The target here was a bacterial tetratricopeptide repeat protein, or possibly one domain of it, and the binder was a nanobody of 113 residues. Proteins of this family are built from stacked pairs of helices and often serve as docking surfaces for other proteins. Everything said below about structure and binding was inferred by computation, not observed in an experiment.

The target sequence was: MKNELLSQKIVDFTQKAKALMLNGNYQASINKYKEALDLLGEKAMNSKYAVMLFSGIGEIYFLQKKWEDALEYYGYAVNSDGGLGEPLIHLRLGQLRFELGHIEKAKDELLRAYMGGGDLMFKGEDPKYFQIICEIVCKASST

The starting nanobody was: DVQLQASGGGSVQAGGSLRLSCVASQNSSSFYGMGWYRQVPGSQRERVALIGEIGAMYAGSVEGRFTISRDNAKNSIYLQMNNLKPEDSAVYYCRAVTSREYWGQGTQVTVSS

Modelled complex:
Amino acid sequence: MKNELLSQKIVDFTQKAKALMLNGNYQASINKYKEALDLLGEKAMNSKYAVMLFSGIGEIYFLQKKWEDALEYYGYAVNSDGGLGEPLIHLRLGQLRFELGHIEKAKDELLRAYMGGGDLMFKGEDPKYFQIICEIVCKASST
Amino acid sequence: DVQLQASGGGSVQAGGSLRLSCVASQNSSSFYGMGWYRQVPGSQRERVALIGEIGAMYAGSVEGRFTISRDNAKNSIYLQMNNLKPEDSAVYYCRAVTSREYWGQGTQVTVSS
């Protein structure tokens, strides 16, 4: 009963957050994700919802090109239960490191995304991100 | 309500080292992260370092010179600052993050050339 009610509330908040984001109401969307995080309380980082909630906030900052804020929240996502090794999280961490001028860390994160999700992770993304790892993965492919 | 007490600032010559400490009044294991920010007068606070449950992140300007660490038993984080430069001079603020943000009072770091 408690877990089902909590799950229903989390789904409701995230659906509202996604609708607000799609309408361009970015701060209101972030606030809805934070309300969901409030429901999880002090064990939020260990919740099965943590990666989704932190990534949701991170994505809103990423869309606004607020690179440092996005890096903070994608950092919380990768530090959450089930976050380490998720290709999308590593893709975003790599893109954010790139935009902040941290090129060697960007290569590391983008390689992690590539090793986890392959070429498809970079479909639709600015080609500049794949370009910095191509020196490594394209040489390996051509041999 | 979370109270944060920052300490360890001071004056050093360029190339020197300092260690900042921040103690939280509550169980820090419930924080999404803790970190250090710095501010010079007339500028926005800038992110220096952030530490969560399993990892740390740093501003590019301090990478390789600063190390953040966490001691949950003491509800504390630390910032080891090595090879200090005059441009590191600022008031350093401790921050803790839950669904809300909490800030410490700040500690002055002054690096003379």

In the modelled complex, the nanobody lay mostly across helical residues of the target, and all three of its CDRs took part. In CDR1, Tyr32 sat among the target's Leu37, Ala44, Met45, Phe54 and Tyr76, a largely greasy patch with an aromatic ring at its edge, while Ser30 touched Glu42 in a loop. The framework residue Arg47 faced an acidic cluster on the target, Glu68, Asp69 and Glu72, and formed salt bridges with all three. In CDR2, Leu50 rested on Glu72, Ile54 on Val78 and Asn79, and Met57 on Leu71. In CDR3, Arg95 made a further salt bridge with Glu72, Val97 lay against Tyr76, and Ser99 hydrogen-bonded to Asp38. The surface therefore offered both nonpolar ground and a good deal of negative charge. Each mutant below was compared with the template, meaning the best design at that point.

The first mutant was M57Y, in CDR2, where the binder's methionine rested on the target's Leu71. In this model, the replacement appeared to leave the binder about as good at binding the target as before, so the template stayed as it was. Tyr57 kept the contact with Leu71 and added one with Arg97. The larger aromatic ring found a new neighbor, but that contact probably added little.

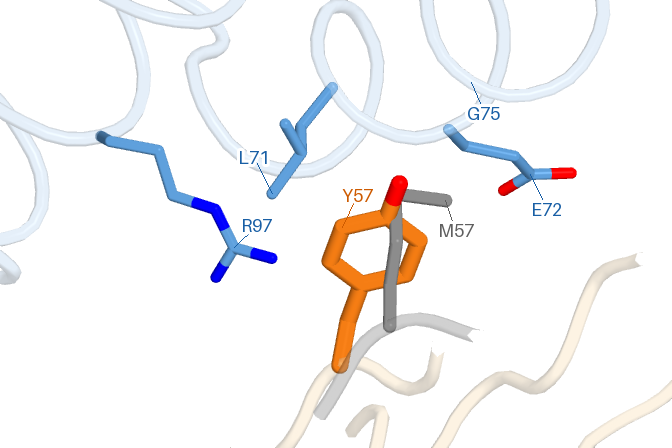
M57Y beside the target's Leu71, Glu72, Gly75 and Arg97, with the old side chain in gray, the new one in orange and the target's residues in blue. The close-ups each come from a single predicted structure, whose polar contacts are dashed; the text follows the consensus of the predictions, so the two can differ.

Next came G52S, also in CDR2. Gly52 had no side chain and only grazed the target's Asn79. Once G52S was in the sequence, affinity was predicted to be much higher, and this mutant became the template. Ser52 itself made only a glancing contact with Tyr76, but the whole binder shifted on the target. Tyr32 now reached Asn79 and Ser80 while losing Ala44; Ile54 exchanged Asn79 for Leu71; and Ser99 gave up its hydrogen bond to Asp38. The gain may have come from this resettling more than from serine's own contact, though the contacts do not settle the matter.

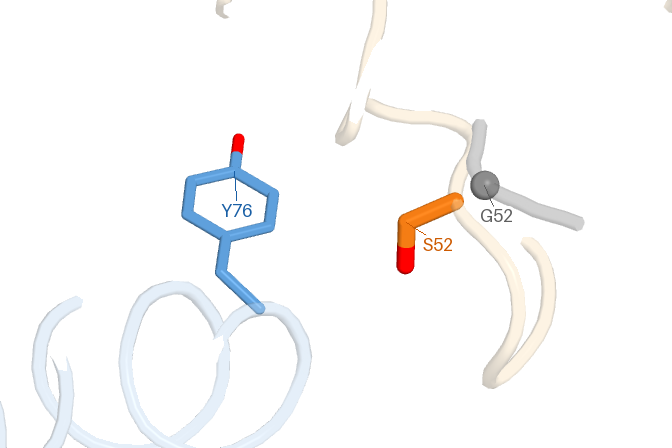
G52S near the target's Tyr76, with the old binder laid onto the new pose.

M57F returned to position 57 in the new template, where Met57 touched the target's Glu68 and Leu71. After this replacement, the binder was predicted to show a plain loss in affinity relative to the template, which was kept. Phe57 held on to Leu71 and gained Arg97 and His102, but no longer touched Glu68. Tyrosine had also reached Arg97 without a predicted benefit, so extra contacts from an aromatic ring did not seem to pay here. Why phenylalanine fared worse than tyrosine is not clear from the contacts.

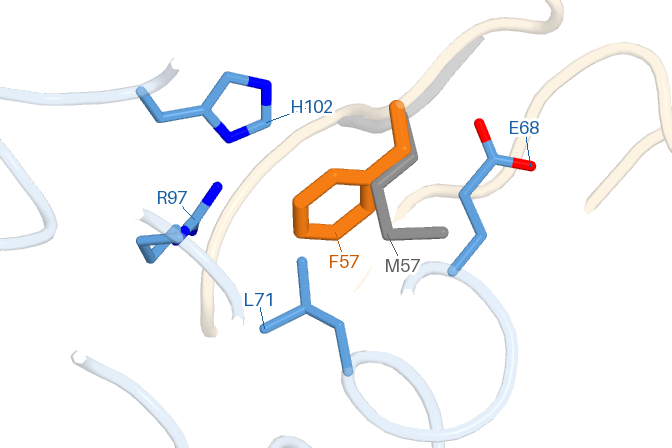
M57F near the target's Glu68, Leu71, Arg97 and His102.

I54V trimmed one carbon from a CDR2 side chain. Ile54 lay on the target's Leu71 and Gly75, and its backbone hydrogen-bonded to Arg97. Predicted affinity after I54V stood far below that of the template, which did not change. Val54 touched Gly75 and Asn79, but the contact with Leu71 and the backbone hydrogen bond were gone. Elsewhere, Tyr32 swapped Asn79 and Ser80 for Ala44, Ser99 regained Asp38, and Arg95 lost a hydrogen bond to Tyr73. The shorter side chain probably filled the nonpolar ground near Leu71 less well.

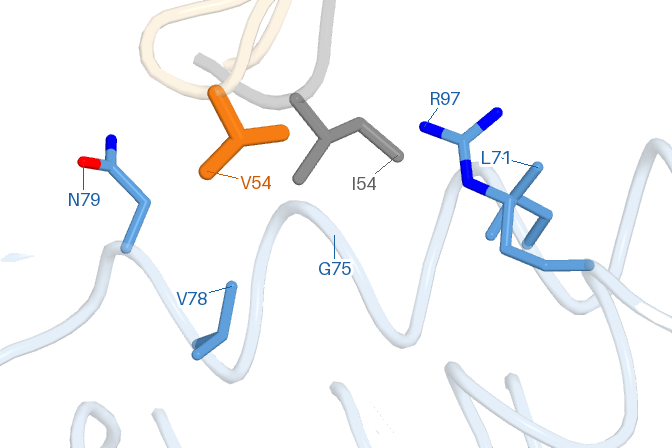
I54V near the target's Leu71, Gly75, Val78, Asn79 and Arg97.

In CDR1, Y32L replaced an aromatic, hydroxyl-bearing residue with a purely aliphatic one. Tyr32 contacted the target's Met45, Phe54, Tyr76, Asn79 and Ser80, and hydrogen-bonded to Ser80 and to the backbone of Ala44. In this model, Y32L appeared to leave the binder neither clearly better nor clearly worse at binding the target, and the template stood. Leu32 kept Met45, Phe54 and Tyr76 but lost the polar contacts. The nonpolar contacts may have carried most of this residue's value.

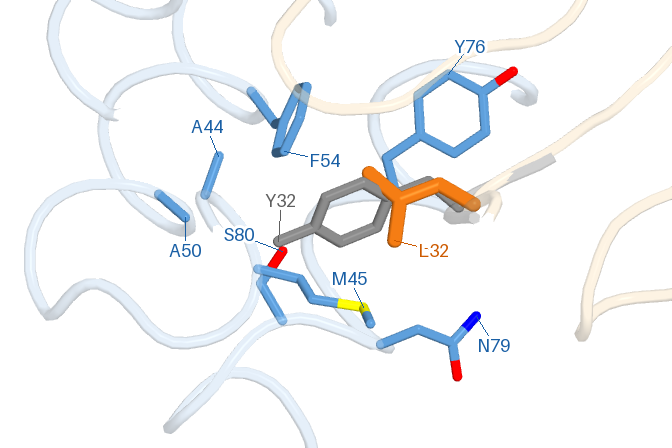
Y32L near the target's Ala44, Met45, Ala50, Phe54, Tyr76, Asn79 and Ser80.

E53G removed a charged CDR2 side chain that rested on the target's Asn79. With E53G in the sequence, affinity was predicted to be higher, and the mutant became the new template. Gly53 merely brushed Asn79, while Tyr32 moved off Asn79 and Ser80 and back onto Ala44. A glutamate facing an uncharged asparagine had no opposite charge to pair with there, so losing it may have cost little; the contacts do not show where the gain came from.

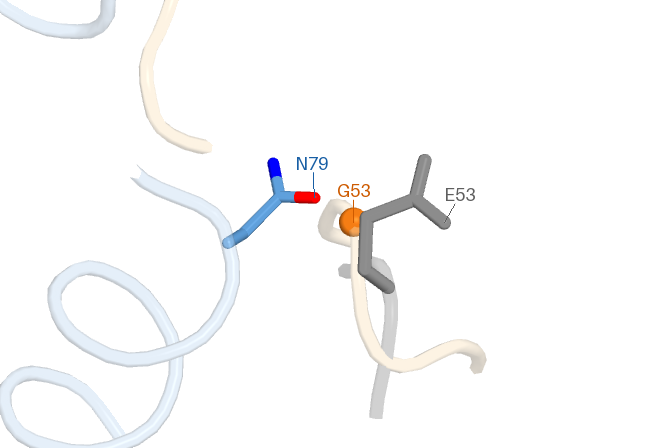
E53G near the target's Asn79.

S99D put a negative charge into CDR3. Ser99 touched the target's Leu37 and Asp38 and hydrogen-bonded to Asp38. After S99D, the binder was predicted to show a large loss in affinity relative to the template, which was retained. Asp99 ended up close to Asp38, negative beside negative, and touched Gly41. Repulsion between the two acids is the likely reason.

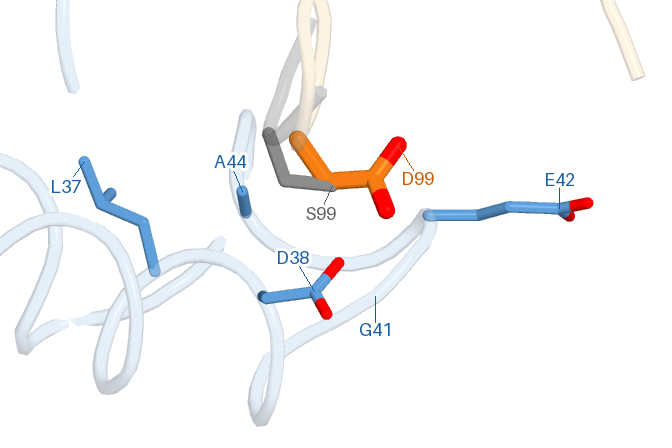
S99D near the target's Leu37, Asp38, Gly41, Glu42 and Ala44, with the old binder laid onto the new pose.

S52V revisited the serine brought in earlier, which now rested on the target's Tyr76. Predicted affinity after S52V stood about level with that of the template, so serine remained. Val52 touched both Tyr76 and Asn79. Arg47 gained a hydrogen bond to the backbone of Glu68, and the binder's Glu63 a salt bridge with Lys105, while Ile54 lost Gly75. A small nonpolar side chain seemed to suit this spot about as well as a small polar one.

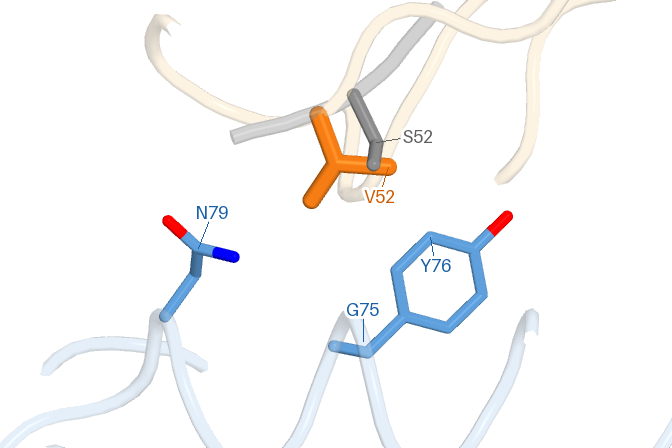
S52V near the target's Gly75, Tyr76 and Asn79.

R95G deleted a CDR3 side chain that formed a salt bridge with the target's Glu72. In this model, R95G appeared to leave the binder roughly as good at binding the target as before, and the template was unchanged. Gly95 made no lasting contact. Met57 now touched Glu72, and the binder's Glu101 came near that same acid, an unfavorable pairing of like charges. The lost salt bridge had perhaps been worth little on balance.

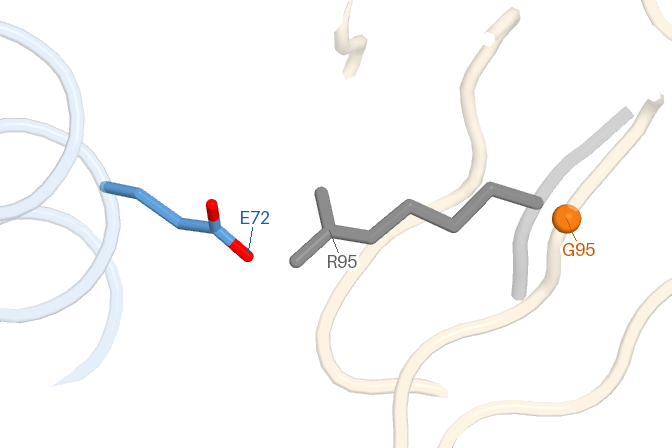
R95G near the target's Glu72.

Y32M tried a flexible, nonpolar side chain in CDR1, where Tyr32 now touched the target's Ala44, Met45, Phe54 and Tyr76. Once Y32M was in the sequence, affinity was predicted to be essentially unchanged, and the template was kept. Met32 retained every one of those contacts except Ala44. As with leucine, a sizable nonpolar side chain appeared to be enough.

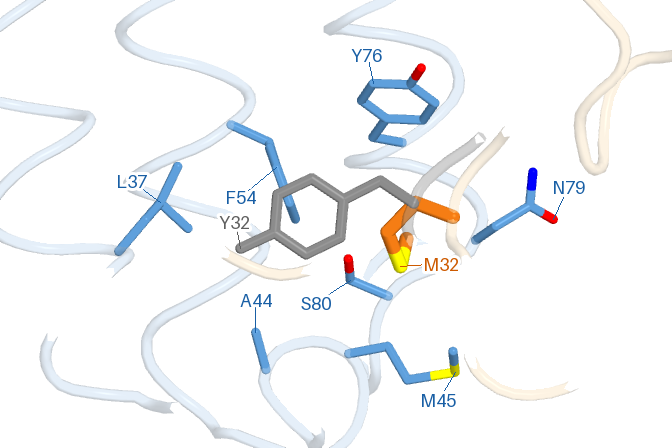
Y32M near the target's Leu37, Ala44, Met45, Phe54, Tyr76, Asn79 and Ser80.

V97E placed an acid in CDR3 where Val97 had rested on the target's Tyr76. After V97E, the binder was predicted to show a plain loss in affinity relative to the template, which stayed in place. Glu97 sat near Glu72, so like charges faced each other. Arg95 lost its salt bridge with Glu72 and drifted near the target's Lys34, and Tyr32 lost Ala44. Charge repulsion probably contributed.

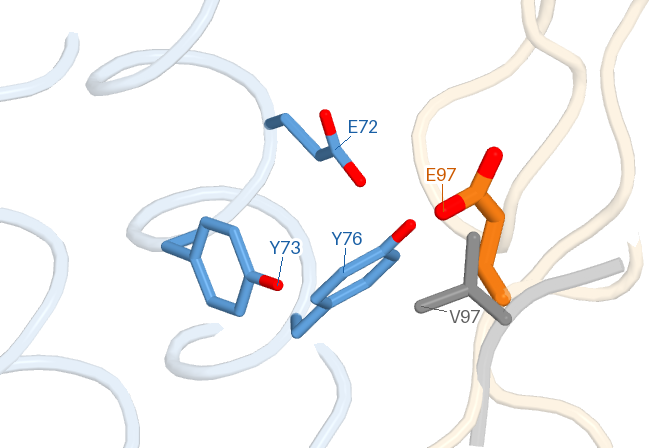
V97E near the target's Glu72, Tyr73 and Tyr76.

L50R, in CDR2, exchanged a nonpolar side chain for a positive one. Leu50 had rested on the target's Glu72. Predicted affinity after L50R stood about level with that of the template, which was not replaced. Arg50 kept that contact and added a salt bridge with Glu72. The charge was well matched, but Arg47 and Arg95 already served this acid, which may be why another arginine brought no clear gain.

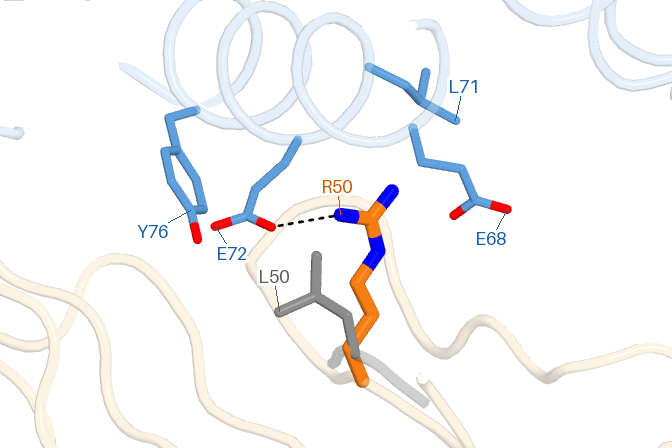
L50R near the target's Glu68, Leu71, Glu72 and Tyr76.

S99E tested the longer acid at position 99, where Ser99 still touched Leu37 and Asp38 and hydrogen-bonded to Asp38. In this model, S99E appeared to leave the binder much worse at binding the target, and the template held. The mutant's placement on the target could not be predicted reliably, so its new contacts cannot be described. A second negative charge near Asp38 is again a plausible cause.

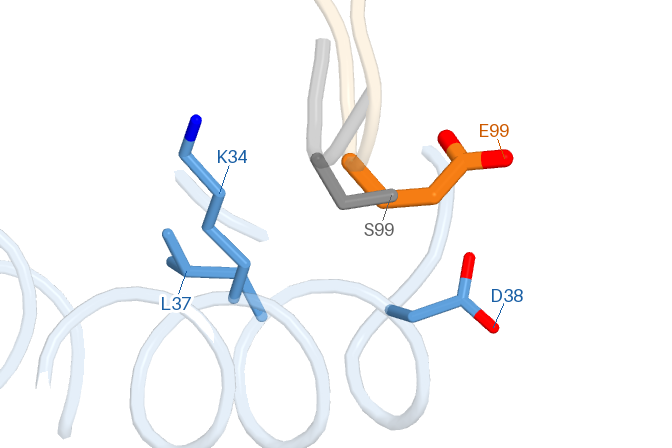
S99E near the target's Lys34, Leu37 and Asp38, with the variant laid onto the earlier design's pose.

V97K brought the opposite charge to position 97, where Val97 touched Tyr76. Once V97K was in the sequence, affinity was predicted to be far lower, and the template did not change. Lys97 kept Tyr76 and gained a hydrogen bond to Tyr73, but came close to the target's Lys34, while the binder's Arg100 lost a salt bridge with Asp38. Repulsion from Lys34 probably outweighed the new hydrogen bond.

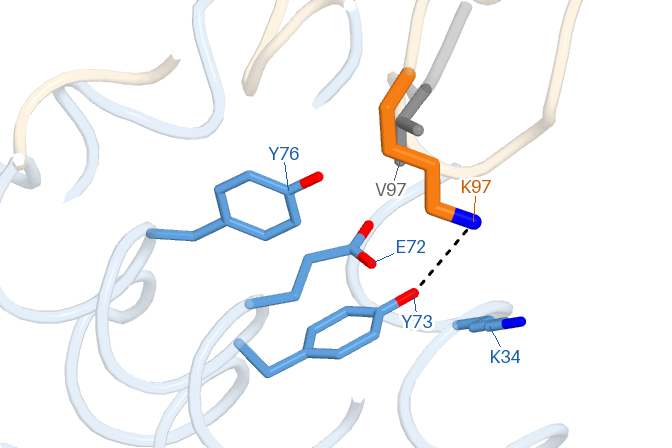
V97K near the target's Lys34, Glu72, Tyr73 and Tyr76.

G55F gave CDR2 a large aromatic side chain where Gly55 had made no lasting contact. After G55F, the binder was predicted to show a gain in affinity over the template, and it became the new one. Phe55 settled on the target's Leu71, Gly75 and Val78. Leu50 gained Tyr76, Ser52 a hydrogen bond to Asn79, and the backbone of Ala56 one to Arg97; Ile54 lost Gly75, and Arg100 its salt bridge with Asp38. Covering nonpolar surface that had been left open is the likely benefit.

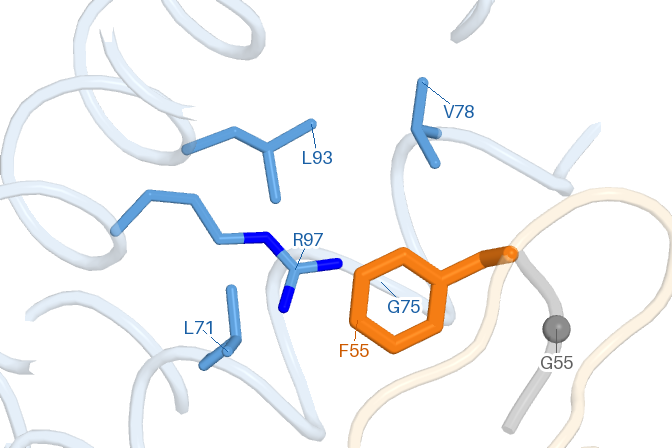
G55F near the target's Leu71, Gly75, Val78, Leu93 and Arg97.

Y58F removed a hydroxyl at the edge of CDR2, where Tyr58 only grazed the target's His102 and Lys105. Predicted affinity after Y58F stood about level with that of the template, which was kept. Phe58 still grazed His102 but not Lys105. With so little contact to begin with, a small effect was unsurprising.

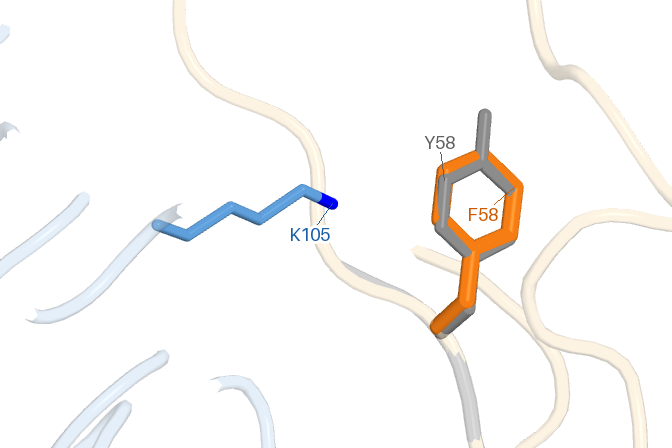
Y58F near the target's Lys105.

The best design overall was therefore the one carrying G52S, E53G and G55F, and it was predicted to bind far better than the starting nanobody: DVQLQASGGGSVQAGGSLRLSCVASQNSSSFYGMGWYRQVPGSQRERVALISGIFAMYAGSVEGRFTISRDNAKNSIYLQMNNLKPEDSAVYYCRAVTSREYWGQGTQVTVSS

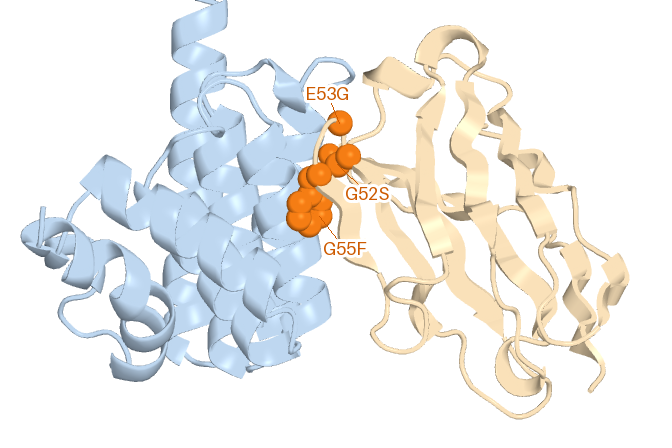
The whole final complex, with the target in pale blue, the binder in pale orange and the side chains that differ from the start shown as orange spheres.

Taken together, the predictions favored a binder that covered the target's nonpolar helical surface and kept its charges matched. CDR2 carried much of this. Position 55 favored a large aromatic over Leu71, Gly75 and Val78, although phenylalanine was the only replacement tried. Position 54 favored isoleucine over the shorter valine. Position 52 favored a small side chain over none, with serine and valine about equal, and position 53 favored glycine over glutamate. At position 57, methionine was a sound choice: tyrosine matched it in the starting design, and phenylalanine fell short in a later one.

In CDR1, position 32 needed nonpolar bulk against Met45, Phe54 and Tyr76, which tyrosine, leucine and methionine all supplied. In CDR3, position 97 favored uncharged valine against Tyr76, since acid and base both did worse, and position 99 favored small, polar serine beside Asp38, where either acid was predicted to be very costly.

Toward the acidic cluster, Arg47 kept its salt bridges in the final model, though it was never varied. Additional positive charge there was tolerated at position 50 and dispensable at position 95. What the predictions warned against most clearly was negative charge near Asp38 or Glu72, and positive charge near Lys34.